The starting design was a 73-residue minibinder against eukaryotic vacuolar protein sorting-associated protein 26.

Target sequence: MFFNFFFQVRNYSPLPSINNSIKMEVGIEDCLHIEFEYSKSKYHLKDVIVGKIYFLLVRIKIKNMELEIRRRESTGSGPNTYVETETLAKFELMDGAPVRGESIPVRLFLTPYELTPTYRNINNKFSVKYYLNLVLVDEEDRRYFKQQEINMFRLDETPQPS

Starting binder: MTKEELADKAMEIAQDYAEDNFGDAEETKQQIFKFQFGDLPVIMIVDVPSDVDEDVKEEFAEKAAEEVEELLQ

Co-folded model of the target and the binder:
């Protein structure tokens, strides 16, 4: 088996905007530049992830695109670390082959999933972390992955007027 | 196991390894890692520390690939 480390693409992530938008960027020089812009890094367990995907450069044909929610749980430290990762949700985002300048609105309802809050306990080396994972497949079956952390919290339950 | 299922497992392994090595970095840049597992090409875009050494990136790629290859055997 080989692994190939052919190319480094150096991109600067923009500073977070003052409007609290966050970007997940997939950049491959001269081939592909996609940005998923979403409104916040923290969501309550029954929230809606709202965003938009921009196709800034598309010189390869993409046949499939998904956004996934993953949960990673870890316990322990050093050689005694136990990790479990679970993909909780997959959302297909494609409506045909994208072209340069196209954008796709995204609304991902979290309500159907059994989510628990993000947790980090340094003393016991236990954590629960969540990620948005963008997955693309081109027409030559190359798979592209980009992962970015998001945080989940439990909303304090307050009676709402109907 | 389908090629899609194998790619998903390979992605999970490599992404877990990236979390272990780069998960808490604050200032990052994008780094592309290209893997070829038989006839299955996988391209992973990872946020790595802006000041990461080339040696660290190469070690990451080698170990992630080794872990995936063990799964394929």
């Amino acid at each position: 088996m080989f692994f190939n480390f052919f190319f480094q693409v150096r991109n600067y992530s923009p500073l977070p905007s003052i409007n609290n938008s966050i970007k997940m960027e997939v950049g491959i020089e001269d081939c592909l530049h996609i940005e998923f812009e979403y409104s916040k890094s923290k969501y309550h367990l029954k929230d809606v992830i709202v965003g938009k995907i921009y196709f800034l450069l598309v010189r390869i044909k993409i046949k499939n695109m998904e956004l996934e929610i993953r949960r990673r749980e870890s316990t322990g430290s050093g050689p005694n670390t136990y990790v479990e990762t679970e993909t909780l949700a997959k959302f297909e985002l494609m409506d045909g082959a994208p072209v340069r300048g196209e954008s796709i609105p995204v609304r991902l309802f979290l309500t159907p999933y059994e989510l628990t809050p993000t947790y980090r306990n340094i003393n016991n080396k236990f954590s629960v972390k969540y990620y948005l994972n963008l997955v693309l497949v081109d027409e030559e079956d190359r798979r592209y992955f980009k992962q970015q952390e998001i945080n989940m919290f439990r909303l304090d339950e307050t009676p709402q007027p109907s | 196991m389908t090629k899609e299922e194998l790619a998903d497992k390979a992605m999970e392994i490599a992404q877990d390894y990236a979390e272990d090595n780069f998960g808490d970095a604050e200032e990052t840049k994008q780094q592309i890692f290209k893997f070829q597992f038989g006839d299955l090409p996988v391209i992973m875009i990872v946020d790595v520390p802006s000041d990461v050494d080339e040696d660290v990136k190469e070690e990451f790629a080698e170990k992630a690939a080794e872990e995936v290859e063990e799964l394929l055997q």

The binder's first helix lay across a target sheet, meeting R70, R72, Y131 and F145. Its second strand paired with the backbone of target R143 and F145, while its first strand reached target E25 and I28. All structures and binding outcomes here were predicted computationally, and none was measured.

## D24E

Binder loop residue D24 formed salt bridges with target R120 and K129. D24E yielded a binder predicted to grip the target about as firmly as the start, and it was not kept. The longer glutamate retained only the K129 bridge.

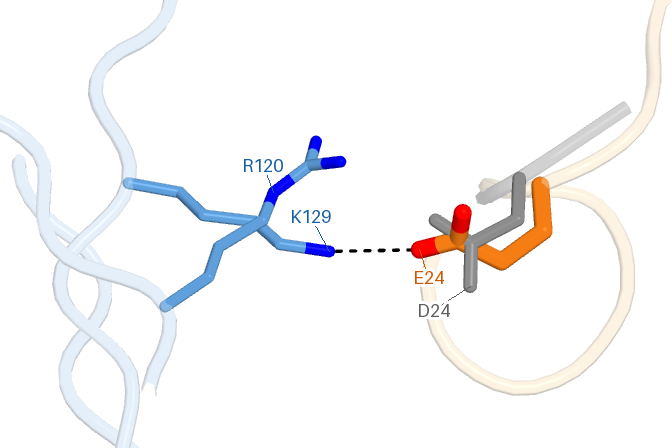
D24E beside target R120 and K129, with the old side chain gray, the new one orange and target residues blue. Here and below, any dashes link polar atoms that lie close in one sampled model; some don't hold up in repeat predictions, and the text doesn't count them.

## D24M and Q31N

This variant replaced the same bridging aspartate along with binder Q31, which had no stable target contact. Predicted affinity stayed about where it was. Neither new residue engaged the target and the binder repositioned, suggesting that the loop's salt bridges were dispensable.

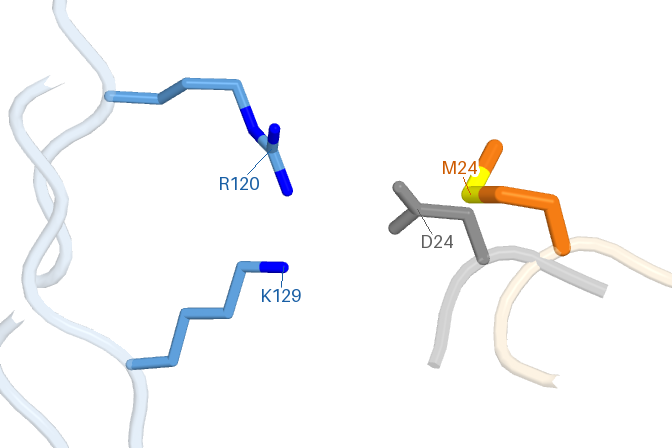
D24M with target R120 and K129.

## E12T

In the binder's first helix, E12 rested against target R70. E12T strengthened predicted binding and became the best design so far. Threonine hydrogen-bonded to target R70 and touched target T85, so a short polar side chain probably fitted better here. Binder D16 lost its bridge to target R70, while binder L40 gained contact with target R143.

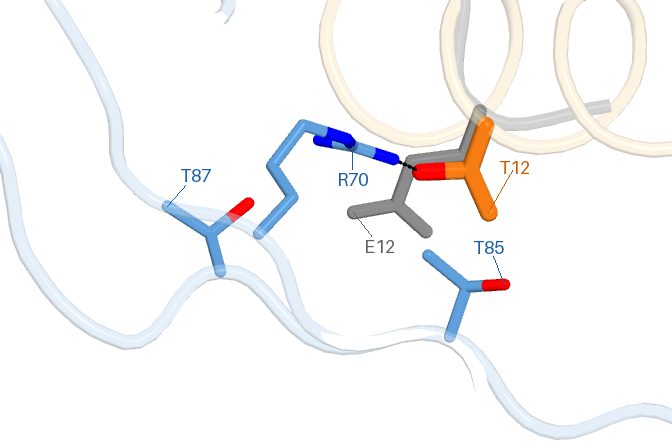
E12T with target R70, T85 and T87.

## E19D and F33L

Binder helix residue E19 touched target R72, bridged to K129 and hydrogen-bonded to Y131; binder F33 had no stable contact. The replacements yielded a binder expected to grip less firmly than the best design so far. The binder moved, and D19 only grazed target R72 and Y131. Aspartate may have lacked the reach, but F33L could also have contributed.

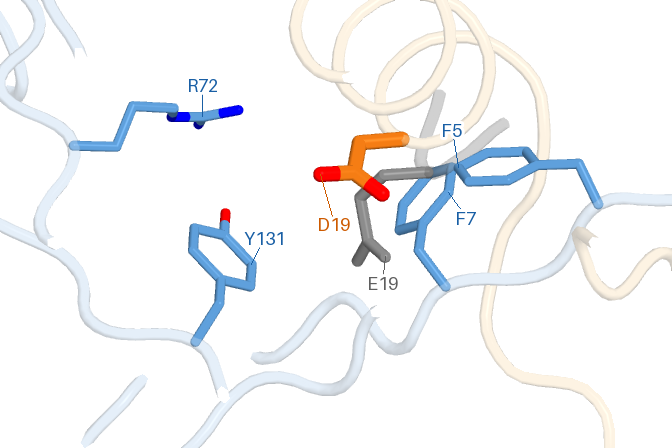
E19D with target F5, F7, R72 and Y131, the old binder overlaid on the new pose.

## I43E

Binder I43, in the second strand, lay against target R142 and Y144. With I43E, predicted affinity fell. Glutamate preserved the backbone pairing and even added a salt bridge to target R142, which apparently did not make up for losing a hydrophobic, strand-favoring side chain.

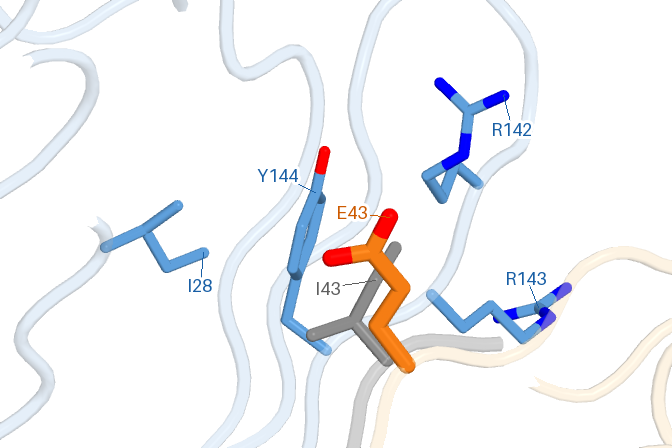
I43E with target I28, R142, R143 and Y144.

## Q30K

In the binder's first strand, Q30 hydrogen-bonded to the backbone of target E25. Q30K weakened modelled binding. Lysine exchanged that bond for a salt bridge with the same residue. The lost bond, or positive charge near target K146, may explain the cost.

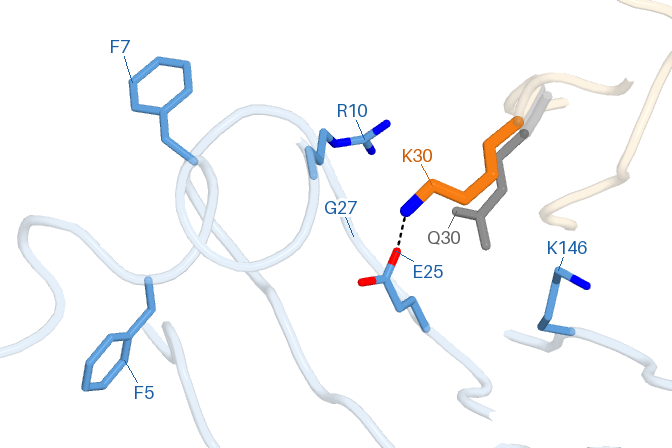
Q30K with target residues including E25, G27 and K146.

## I43R and D47S

Binder I43 contacted target R142 and Y144, and binder D47 bridged to target K146. Replacing both yielded a binder predicted to grip far less firmly than the best design so far. It could not be placed reliably, leaving its contacts unknown. Adding positive charge and removing an acid beside this basic strand were both plausible causes.

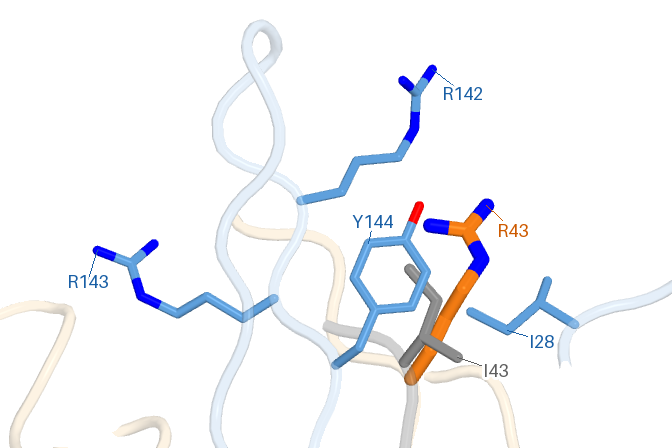
I43R with target I28, R142, R143 and Y144.

## L40Y

Binder L40, in the second strand, leaned on target R143. With L40Y, computed affinity fell. Tyrosine made no lasting target contact, perhaps because its ring was too bulky for the spot. E12T remained the only replacement carried forward.

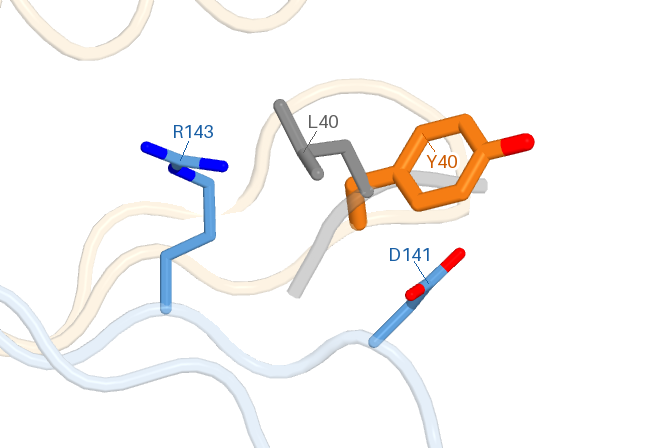
L40Y with target D141 and R143.

## Q30E and I32V

Binder Q30 bonded to the backbone of target E25, and binder I32 touched target I28. Together, the replacements greatly strengthened predicted binding, and both were carried forward.

The binder settled into a new position. Its E30 kept the backbone bond, touched target K23 and bridged to target K146, which seemingly outweighed the nearby negative charge of target E25. Binder V32 paired with the backbone of target Q8 and contacted target V26. Binder I43 and I45 also met V26, suggesting a better-fitting hydrophobic cluster.

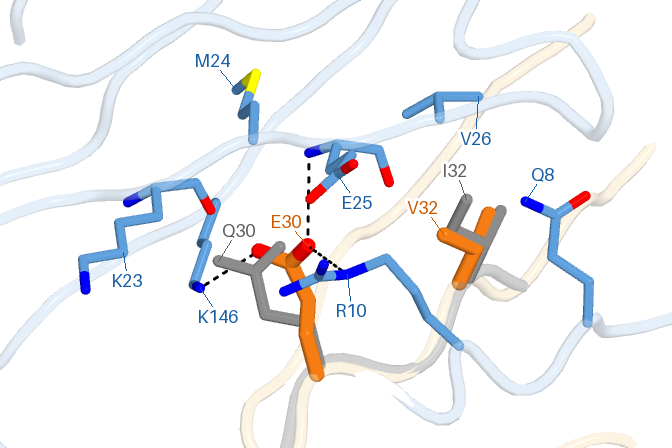
Q30E and I32V with target residues including Q8, K23, E25, V26 and K146, the old binder overlaid on the new pose.

## M11E and E19D

Binder M11 sat against target V135 and F145, while binder E19 touched and hydrogen-bonded to target Y131. The variant was predicted to grip about as firmly as the best design so far and was set aside. Binder E11 bridged to target R70 and R143 but approached acidic E68, and binder D19 kept the tyrosine bond. Binder T12 and Q15 lost hydrogen bonds, so gains and losses may have cancelled.

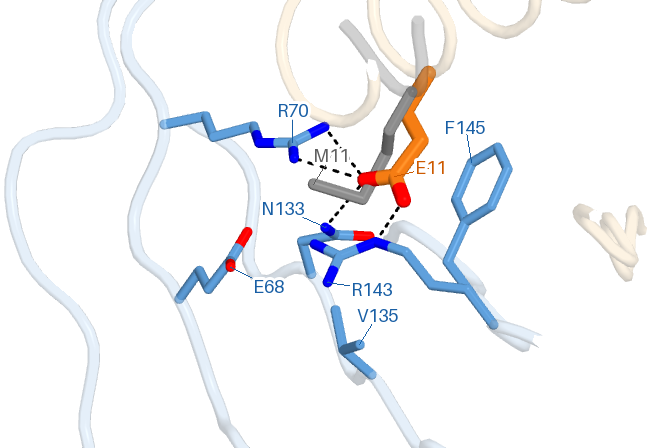
M11E with target E68, R70, N133, V135, R143 and F145.

## Q15M and D39K

Binder helix residue Q15 hydrogen-bonded to target R70 and N133 and touched F145 and Q147; binder loop residue D39 had no stable contact. With both replaced, predicted affinity fell sharply. Methionine lay against target F145, K146 and Q147 without those bonds, and the binder's strands lost some contact with target V26. The missing polar bonds probably mattered, although binder K39, itself without a partner, could not be ruled out.

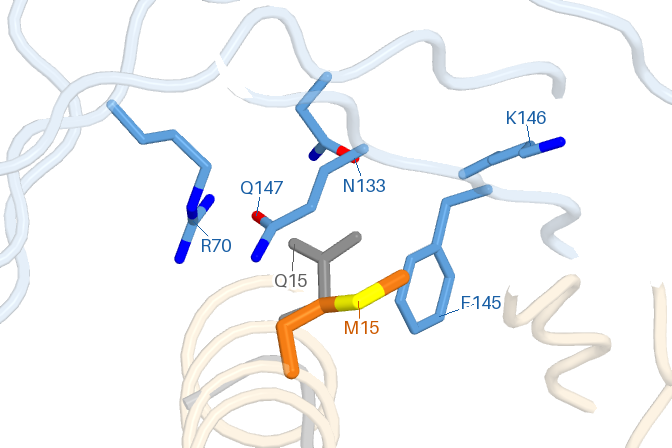
Q15M with target R70, N133, F145, K146 and Q147.

## E4Q and D20N

Binder helix residues E4 and D20 only brushed target R143 and R72, respectively. The replacements left modelled binding essentially unchanged and were not kept. Each amide hydrogen-bonded to its arginine, perhaps merely offsetting the lost charge attraction.

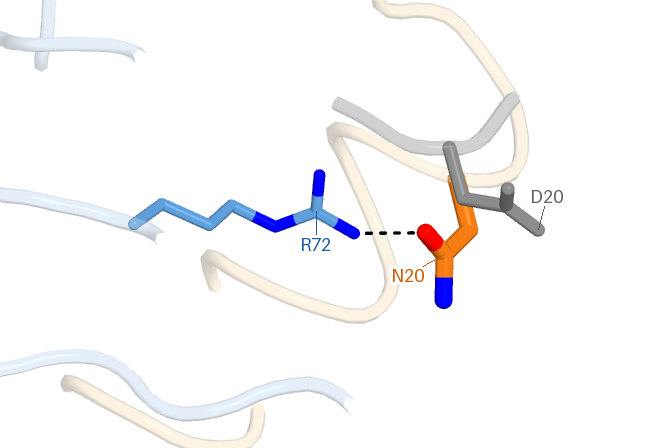
D20N with target R72.

## Q15F and A61T

Binder Q15 bonded to target R70 and N133, and A61, in the binder's second helix, touched target F5. The replacements yielded a binder expected to grip less firmly than the best design so far. Like methionine, phenylalanine met target F145, K146 and Q147 without hydrogen bonding. This again suggested a need for the amide, though threonine also lost the contact with target F5.

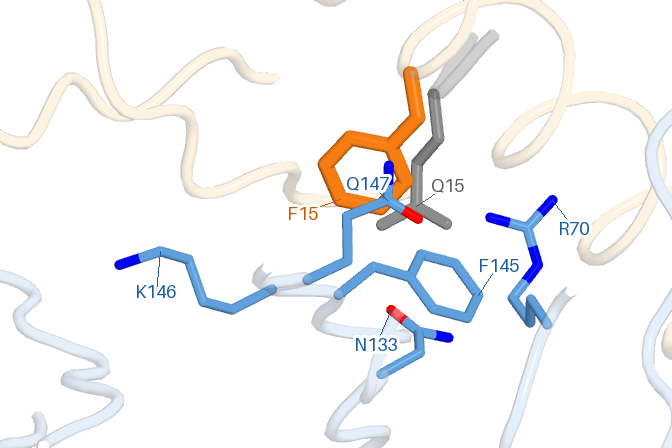
Q15F with target R70, N133, F145, K146 and Q147.

## T28Y and P41D

Binder T28 skimmed target P14, while binder P41 rested on target R142 and paired with the backbone of R143. With these replacements, computed affinity fell. Aspartate kept proline's contacts, and tyrosine found no partner. The binder moved, parting its V32 from target V26, but the contacts did not reveal which replacement was responsible.

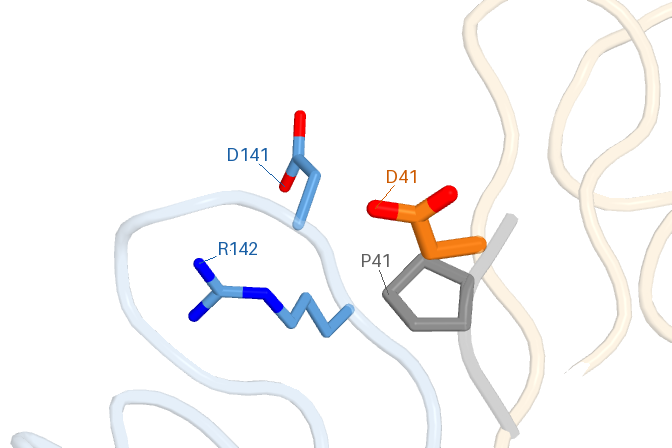
P41D with target D141 and R142.

## E30Q

Binder E30 touched target K23, bonded to the E25 backbone and bridged to K146. Restoring glutamine weakened predicted binding. Glutamine bonded to the backbone of target E25 and G27, but the salt bridge disappeared and contacts with target M24 and V26 thinned. Because binder V32 stayed, this variant isolated a contribution from the glutamate, probably through its charge.

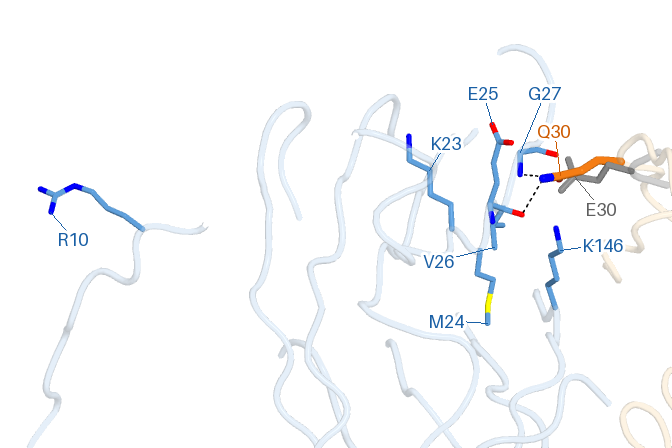
E30Q with target residues including K23, E25, G27 and K146.

## A65H

In the binder's second helix, A65 scarcely reached target F3. A65H yielded a binder predicted to grip about as firmly as the best design so far, and it was not adopted. The binder moved and histidine made no stable contact, consistent with a peripheral position.

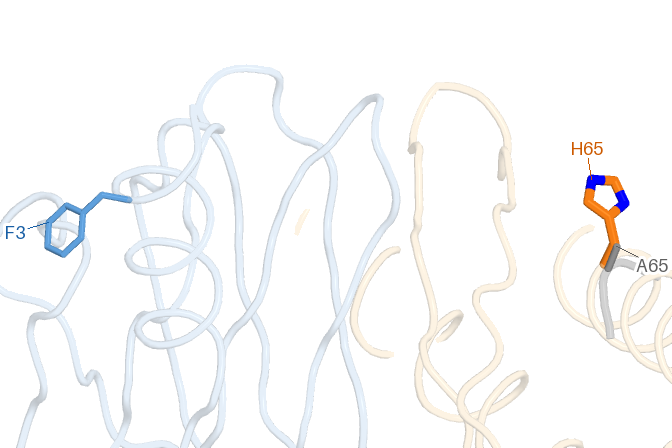
A65H with target F3.

## The overall best design

The best design carried E12T, Q30E and I32V and was predicted to bind far more strongly than the start.

Final binder: MTKEELADKAMTIAQDYAEDNFGDAEETKEQVFKFQFGDLPVIMIVDVPSDVDEDVKEEFAEKAAEEVEELLQ

In its confidently modelled interface, binder residues 31 to 38 ran alongside target residues 2 to 9. Binder F33, F35 and F37 met target F7, F5 and F3, which the second helix also contacted.

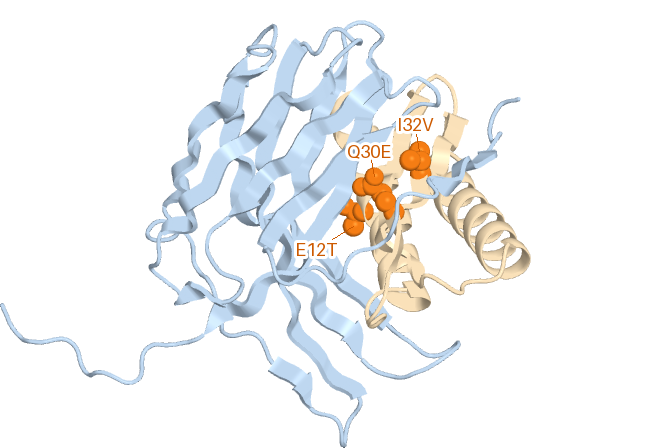
The final complex, with the target pale blue, the binder pale orange and side chains that differ from the start as orange spheres.

## What this target wants

The predictions favored a binder that paired strands with the target's phenylalanine-rich N-terminus and its R143 to F145 segment, with hydrophobic side chains at binder positions 32, 43 and 45 around target V26. They favored glutamate at binder position 30 facing target K146, which binder D47 also engaged. On the first helix, they favored threonine at position 12 and probably glutamine at 15, both hydrogen-bonding to target R70.

Binder positions 4, 20, 24 and 65 tolerated the replacements tried. The predictions disfavored glutamate at 43, lysine or glutamine at 30 and tyrosine at 40. Arginine at 43 and nonpolar residues at 15 also looked unfavorable, though they appeared only alongside other replacements. A new salt bridge alone did not ensure stronger predicted binding.